Substitutions in a minibinder against a Bacillus PARP-type domain-containing protein

The target was a PARP-type domain-containing protein from Bacillus.

Target sequence: MTEIYNRKSLKTRKEQTCLGCLEIIPSGSDAVNNTGKSEYEFYDYYLHMECHEFLKQHSEYLEEGVWDGCVNDIKLEMEKEKNLYIL

Starting binder sequence: QEIVPVETAERAFRRLINEEVESEEIRRAMLEDFREFLRSVVEETGEPTVDVEAGLRQMRRIRRKYAKGRRRIQ

Backbone model:
Amino acid sequence: MTEIYNRKSLKTRKEQTCLGCLEIIPSGSDAVNNTGKSEYEFYDYYLHMECHEFLKQHSEYLEEGVWDGCVNDIKLEMEKEKNLYIL
Amino acid sequence: QEIVPVETAERAFRRLINEEVESEEIRRAMLEDFREFLRSVVEETGEPTVDVEAGLRQMRRIRRKYAKGRRRIQ
Repeated sequence: MTEIYNRKSLKTRKEQTCLGCLEIIPSGSDAVNNTGKSEYEFYDYYLHMECHEFLKQHSEYLEEGVWDGCVNDIKLEMEKEKNLYIL
Repeated sequence: QEIVPVETAERAFRRLINEEVESEEIRRAMLEDFREFLRSVVEETGEPTVDVEAGLRQMRRIRRKYAKGRRRIQ
């Protein structure tokens, strides 16, 4: 469980990597920054605005938290699920 | 709310893990976890069926339980 948490919207001062999709967030771009402490380590990560919104809309996939590339993984998961029972 | 027979859900999960998981031992454990879930649903509802979305949620949980090497921030 996260013990300390801060989330803020900002314009980036340098190029960052989005945790969700692992693509570059250019310098001067709107992004969301999340910082805090989990049980074992400090974390500090950025998300594209659209990746942040995507994760909010699909929080059922995040029961055990976020991870690197989670936006990409969830999109693939959603595709697999579309026809799973039909076949 | 869409529902399916428990046999259909089990078959779907078996196909999914056969594609994704190379270890027979792990696949067997995953399938048994899913069967236990299906049994509990039938016991609670009295029907040999499961809600599609509930089945998908459980499939995700089991697959995450057996996944390795992924760091999570909770």

All structures and binding outcomes described here were predicted by computation rather than measured.

The first mutant carried p.Arg63Tyr, in helix 3 of the binder. In the starting design, the initial baseline, Arg63 formed a salt bridge with target Glu77 and lay near target Lys80. With this substitution, the modelled complex seemed far more loosely bound. The mutant could not be placed reliably on the target, perhaps because neutral tyrosine cannot replace the charge pairing with Glu77.

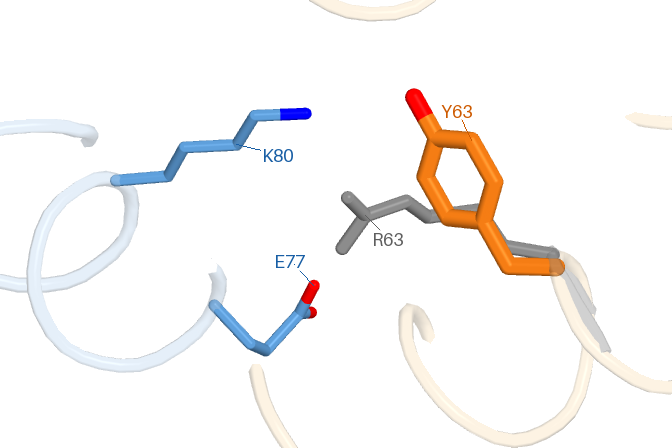
Close-up of p.Arg63Tyr laid onto the earlier pose, with the old side chain gray, the new one orange, and target Glu77 and Lys80 blue. In every panel, a dashed line is a polar contact in that particular model; the text goes by what most predictions agree on, which may be fewer bonds.

In the same helix, p.Leu56Met replaced a leucine that rested against target Glu81 and Tyr85. The prediction placed this mutant below the baseline. No dependable pose emerged, though flexible methionine may have fitted that surface less well than branched leucine.

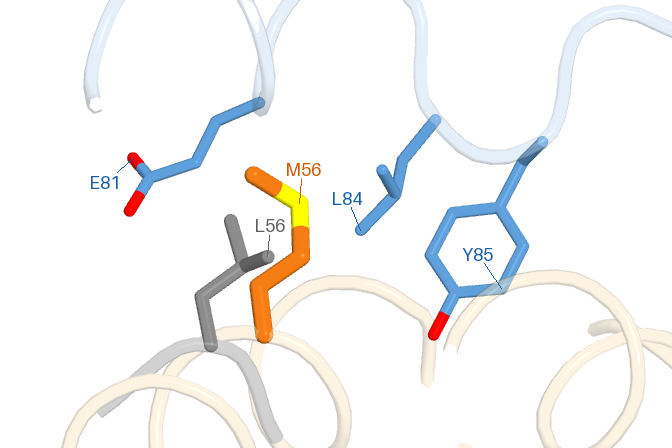
Close-up of p.Leu56Met with target Glu81, Leu84 and Tyr85.

At the tip of the binder's C-terminal tail, p.Gln74His replaced a glutamine that hydrogen-bonded to target Thr2 and the backbone of target Glu64. Predicted binding went up, and the mutant became the baseline. His74 lay against target Leu19, Tyr43, Tyr45 and Val66, pairing backbones with Val66, while binder Arg72 took over a salt bridge to target Glu41 from binder Arg71. The ring plausibly suited this nonpolar, aromatic patch, although the rearranged tail may also have contributed.

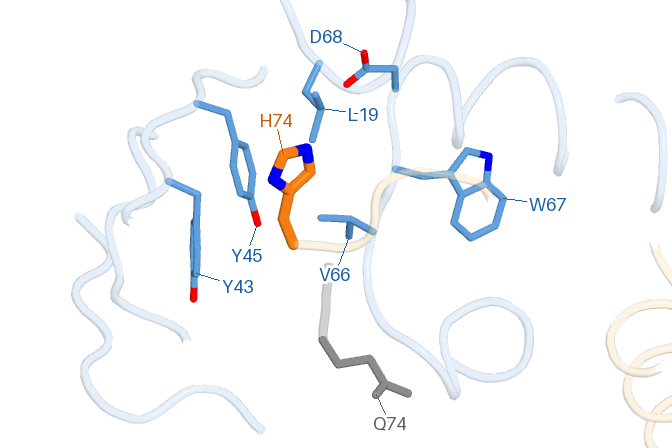
Close-up of p.Gln74His, the old binder laid onto the new pose, with target Leu19, Tyr43, Tyr45 and Val66.

In helix 1, p.Glu20Arg reversed the charge of a glutamate that paired with target Lys80 and sat near target Glu77. The substitution was predicted to make the binder far inferior to the baseline. Its position on the target became uncertain, probably because attraction to Lys80 had turned into repulsion.

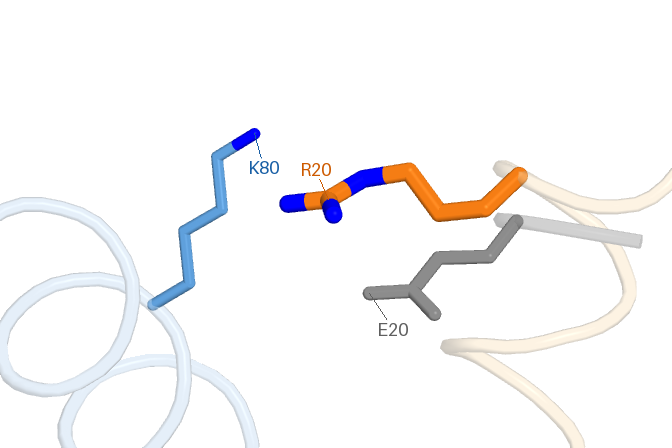
Close-up of p.Glu20Arg with target Lys80.

The tail substitution p.Arg72Lys exchanged the arginine now paired with target Glu41. Computed binding was essentially unaffected, and the baseline stood. Lysine made the same salt bridge, suggesting that either positive side chain could supply it.

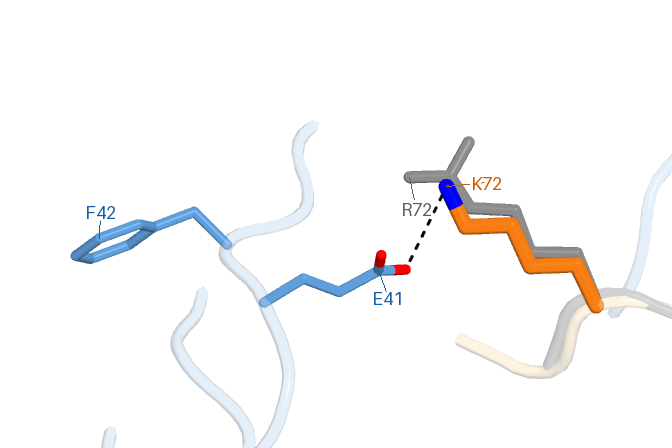
Close-up of p.Arg72Lys with target Glu41 and Phe42.

Next, p.Glu20Asp shortened the binder's acidic partner for target Lys80. The modelled complex seemed about as tightly bound, so Glu20 stayed. Aspartate preserved the salt bridge, while some contacts in helix 3 and the tail shifted. Taken with the arginine mutant, this suggested that charge mattered more than length here.

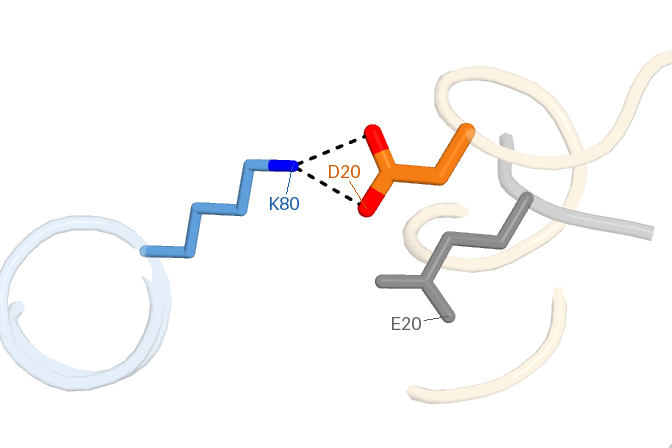
Close-up of p.Glu20Asp with target Lys80.

In the tail, p.Arg71Lys replaced an arginine that leaned on target Trp67. The prediction put it level with the baseline, and it was not kept. Lysine retained that contact and added a salt bridge to target Asp73. Exposed charge pairs on flexible loops often contribute little, which may have been the case here.

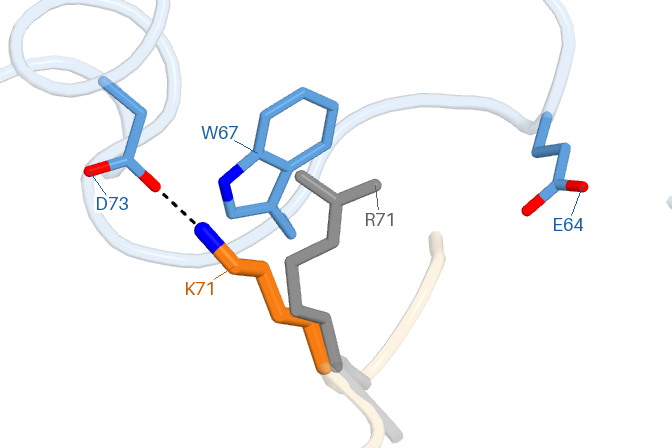
Close-up of p.Arg71Lys with target Glu64, Trp67 and Asp73.

Nearby, p.Ile73Leu altered a residue that then touched target Gly65 and Trp67. The mutant was expected to bind on par with the baseline, which kept Ile73. Leucine met target Glu64 and Trp67, apparently trading one similar set of contacts for another.

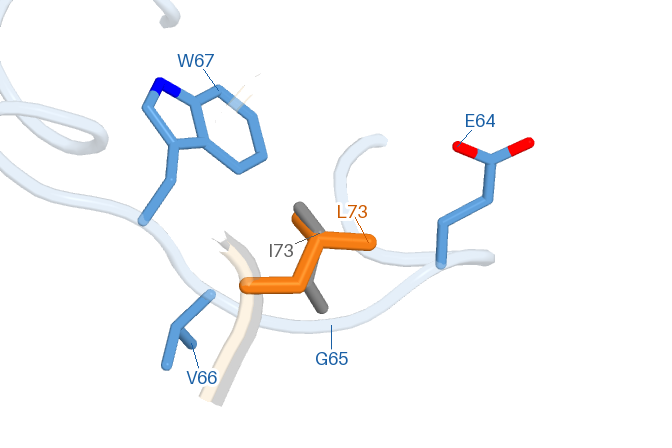
Close-up of p.Ile73Leu with target Glu64, Gly65, Val66 and Trp67.

With p.Arg72Phe, an aromatic ring replaced the tail arginine that bridged to target Glu41. Predicted binding improved greatly, and this mutant became the baseline, with His74 retained. Phe72 settled against target Glu64 and Trp67. Binder Arg64 lost its salt bridge to target Glu63 but reached Trp67 and the backbone of target Tyr61. Since lysine had changed little, aromatic packing on the tryptophan was probably worth more than a positive charge at this position.

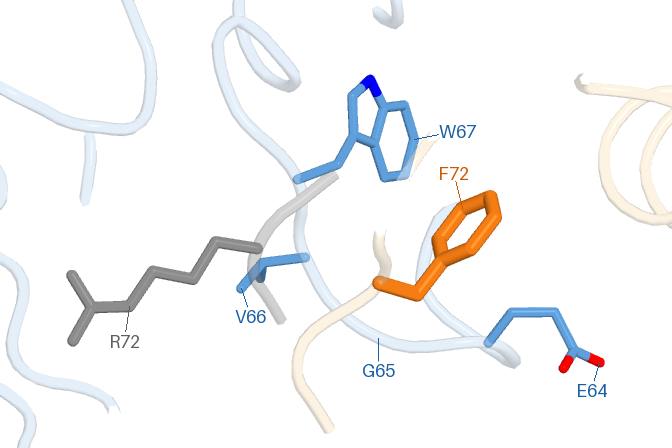
Close-up of p.Arg72Phe, the old binder laid onto the new pose, with target Glu64, Gly65, Val66 and Trp67.

Back in helix 1, p.Ala12Ile enlarged a small residue lying against target Leu84. The modelled complex seemed far more loosely bound. Isoleucine still touched Leu84, but binder Met59 no longer did, and binder Arg63 and His74 also lost contacts. Its bulky, beta-branched side chain may have crowded a snug site and displaced its neighbours.

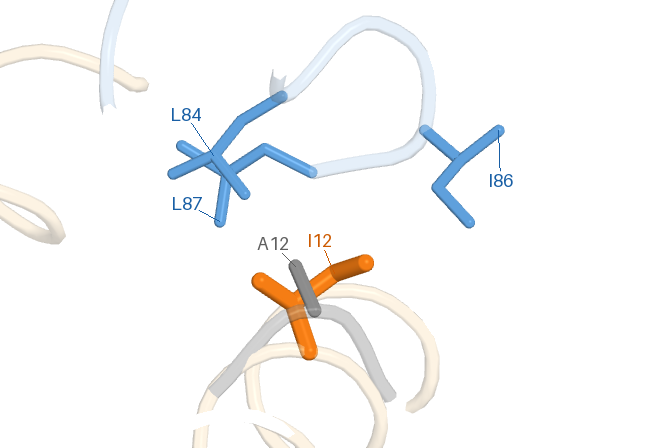
Close-up of p.Ala12Ile with target Leu84, Ile86 and Leu87.

One helical turn earlier, p.Ala9His replaced an alanine that had no consistent target contact in the baseline. The prediction placed this mutant above the baseline, and His9 was carried forward alongside Phe72 and His74. The histidine both rested on target Tyr85 and hydrogen-bonded to it, and binder Thr8 gained contact with the same tyrosine. The polar ring likely spanned a gap that alanine was too short to fill.

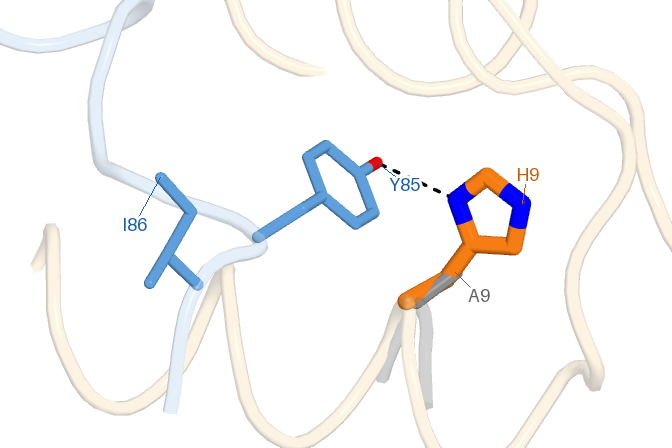
Close-up of p.Ala9His with target Tyr85 and Ile86.

In helix 3, p.Arg60Met replaced an arginine that lay along target Tyr61 and formed a salt bridge with target Glu81. This was predicted to leave the binder far inferior to the baseline. No trustworthy bound arrangement was found. Methionine offers a long chain without a charge, so losing the salt bridge was a likely cause.

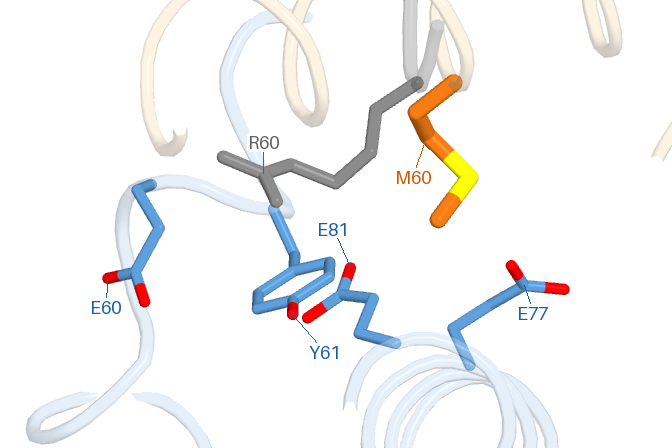
Close-up of p.Arg60Met with target Glu60, Tyr61, Glu77 and Glu81.

The substitution p.Ala12Asn put a polar side chain where alanine now touched target Leu84 and Tyr85. Computed binding was largely unaffected, and Ala12 remained. Asparagine stayed against Leu84 and hydrogen-bonded to its backbone. The site therefore seemed to accept modest growth, pointing to shape or greater bulk as the trouble with isoleucine.

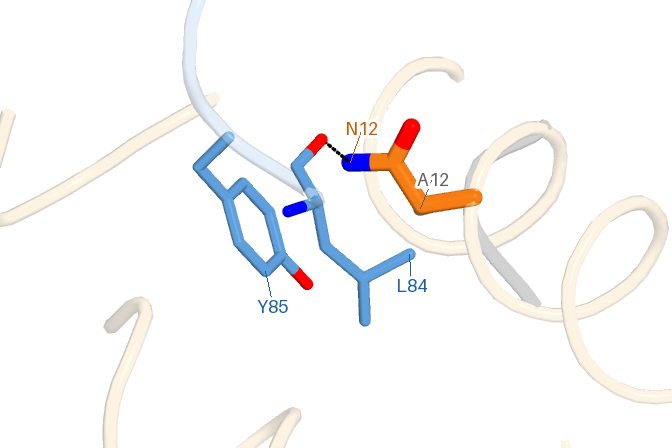
Close-up of p.Ala12Asn with target Leu84 and Tyr85.

In helix 3, p.Gly55Ile added a side chain where glycine only grazed target Tyr85. The modelled complex seemed more loosely bound. Isoleucine made similarly marginal contact, while binder Leu16 parted from target Leu84 and binder Met59 from target Tyr85. The added bulk apparently disturbed nearby packing without supplying its own.

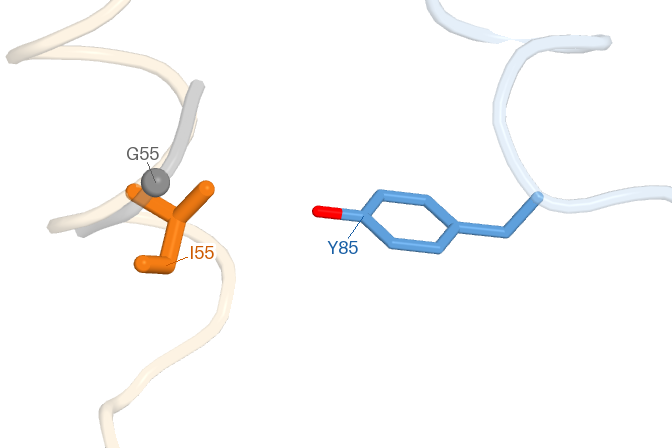
Close-up of p.Gly55Ile with target Tyr85.

At the tail's tip, p.His74Leu replaced a histidine that had by now shifted to lie against target Met1 and Glu64. The prediction put the mutant level with the baseline, so His74 stayed. Leucine kept only the Glu64 contact, suggesting that the ring was dispensable in this later arrangement of the tail.

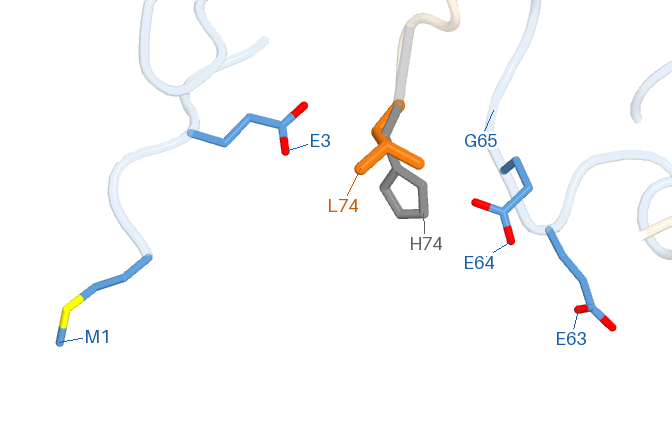
Close-up of p.His74Leu with target Met1, Glu3, Glu63 and Glu64.

In helix 3, p.Arg64Asn replaced an arginine that paired with target Glu77, hydrogen-bonded to the backbone of target Tyr61, and touched target Glu64 and Trp67. Predicted binding went down. Asparagine retained only the Glu64 contact, presumably lacking the reach and charge for the rest. A new salt bridge from binder Arg70 to Glu77 did not appear to compensate.

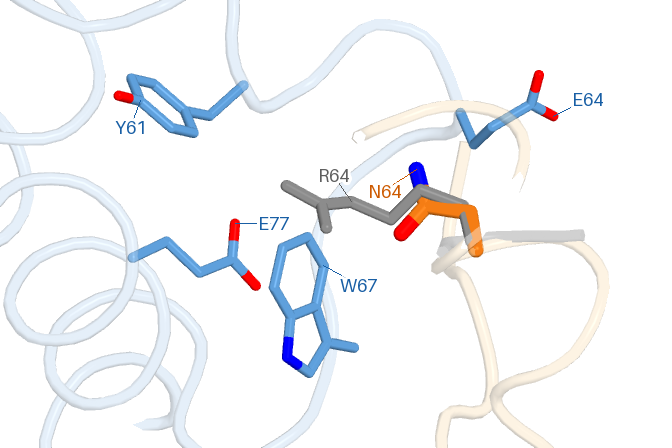
Close-up of p.Arg64Asn with target Tyr61, Glu64, Trp67 and Glu77.

Also in helix 3, p.Arg61Tyr replaced an arginine paired with target Glu63. The mutant was expected to bind on par with the baseline and was not adopted. The new tyrosine leaned on target Glu64, while binder Arg11 gained a hydrogen bond to the backbone of target Leu87 and binder Arg63 a salt bridge to target Glu77. These contacts may have offset the lost pairing.

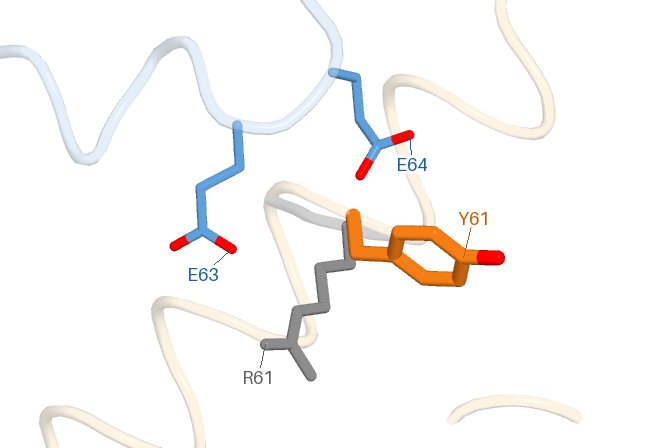
Close-up of p.Arg61Tyr with target Glu63 and Glu64.

The best design combined p.Ala9His, p.Arg72Phe and p.Gln74His. It was predicted to bind far better than the starting design, with a confidently modelled interface.

Final binder sequence: QEIVPVETHERAFRRLINEEVESEEIRRAMLEDFREFLRSVVEETGEPTVDVEAGLRQMRRIRRKYAKGRRFIH

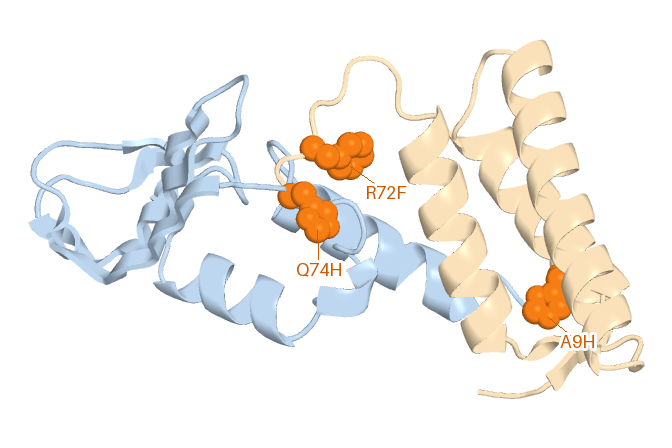
The whole final complex, with the target pale blue, the binder pale orange, and side chains that differ from the start as orange spheres.

Overall, the predictions favored a binder that gripped target Leu84 and Tyr85 with nonpolar side chains, including Leu16, Val52, Leu56 and Met59, plus a hydrogen-bonding histidine at position 9. This region appeared to need a close fit. Alanine or asparagine suited binder position 12, whereas isoleucine at 12 or 55 and methionine at 56 were disfavored.

They also favored complementary charges, with arginines at binder positions 60, 63 and 64 facing target Glu77 and Glu81, and an acidic residue at 20 facing target Lys80. Neutral replacements for those arginines, or a positive charge at 20, were changes to avoid, while position 61 tolerated tyrosine.

In the tail, the predictions preferred an aromatic residue at binder position 72 against target Trp67, the largest single gain. Binder Ile73 ended up against target Tyr43, Tyr45 and Val66, with a backbone hydrogen bond to Val66. Positions 71 and 73 accepted conservative swaps when tested, and at 74 histidine was favored over glutamine, with leucine later doing about as well.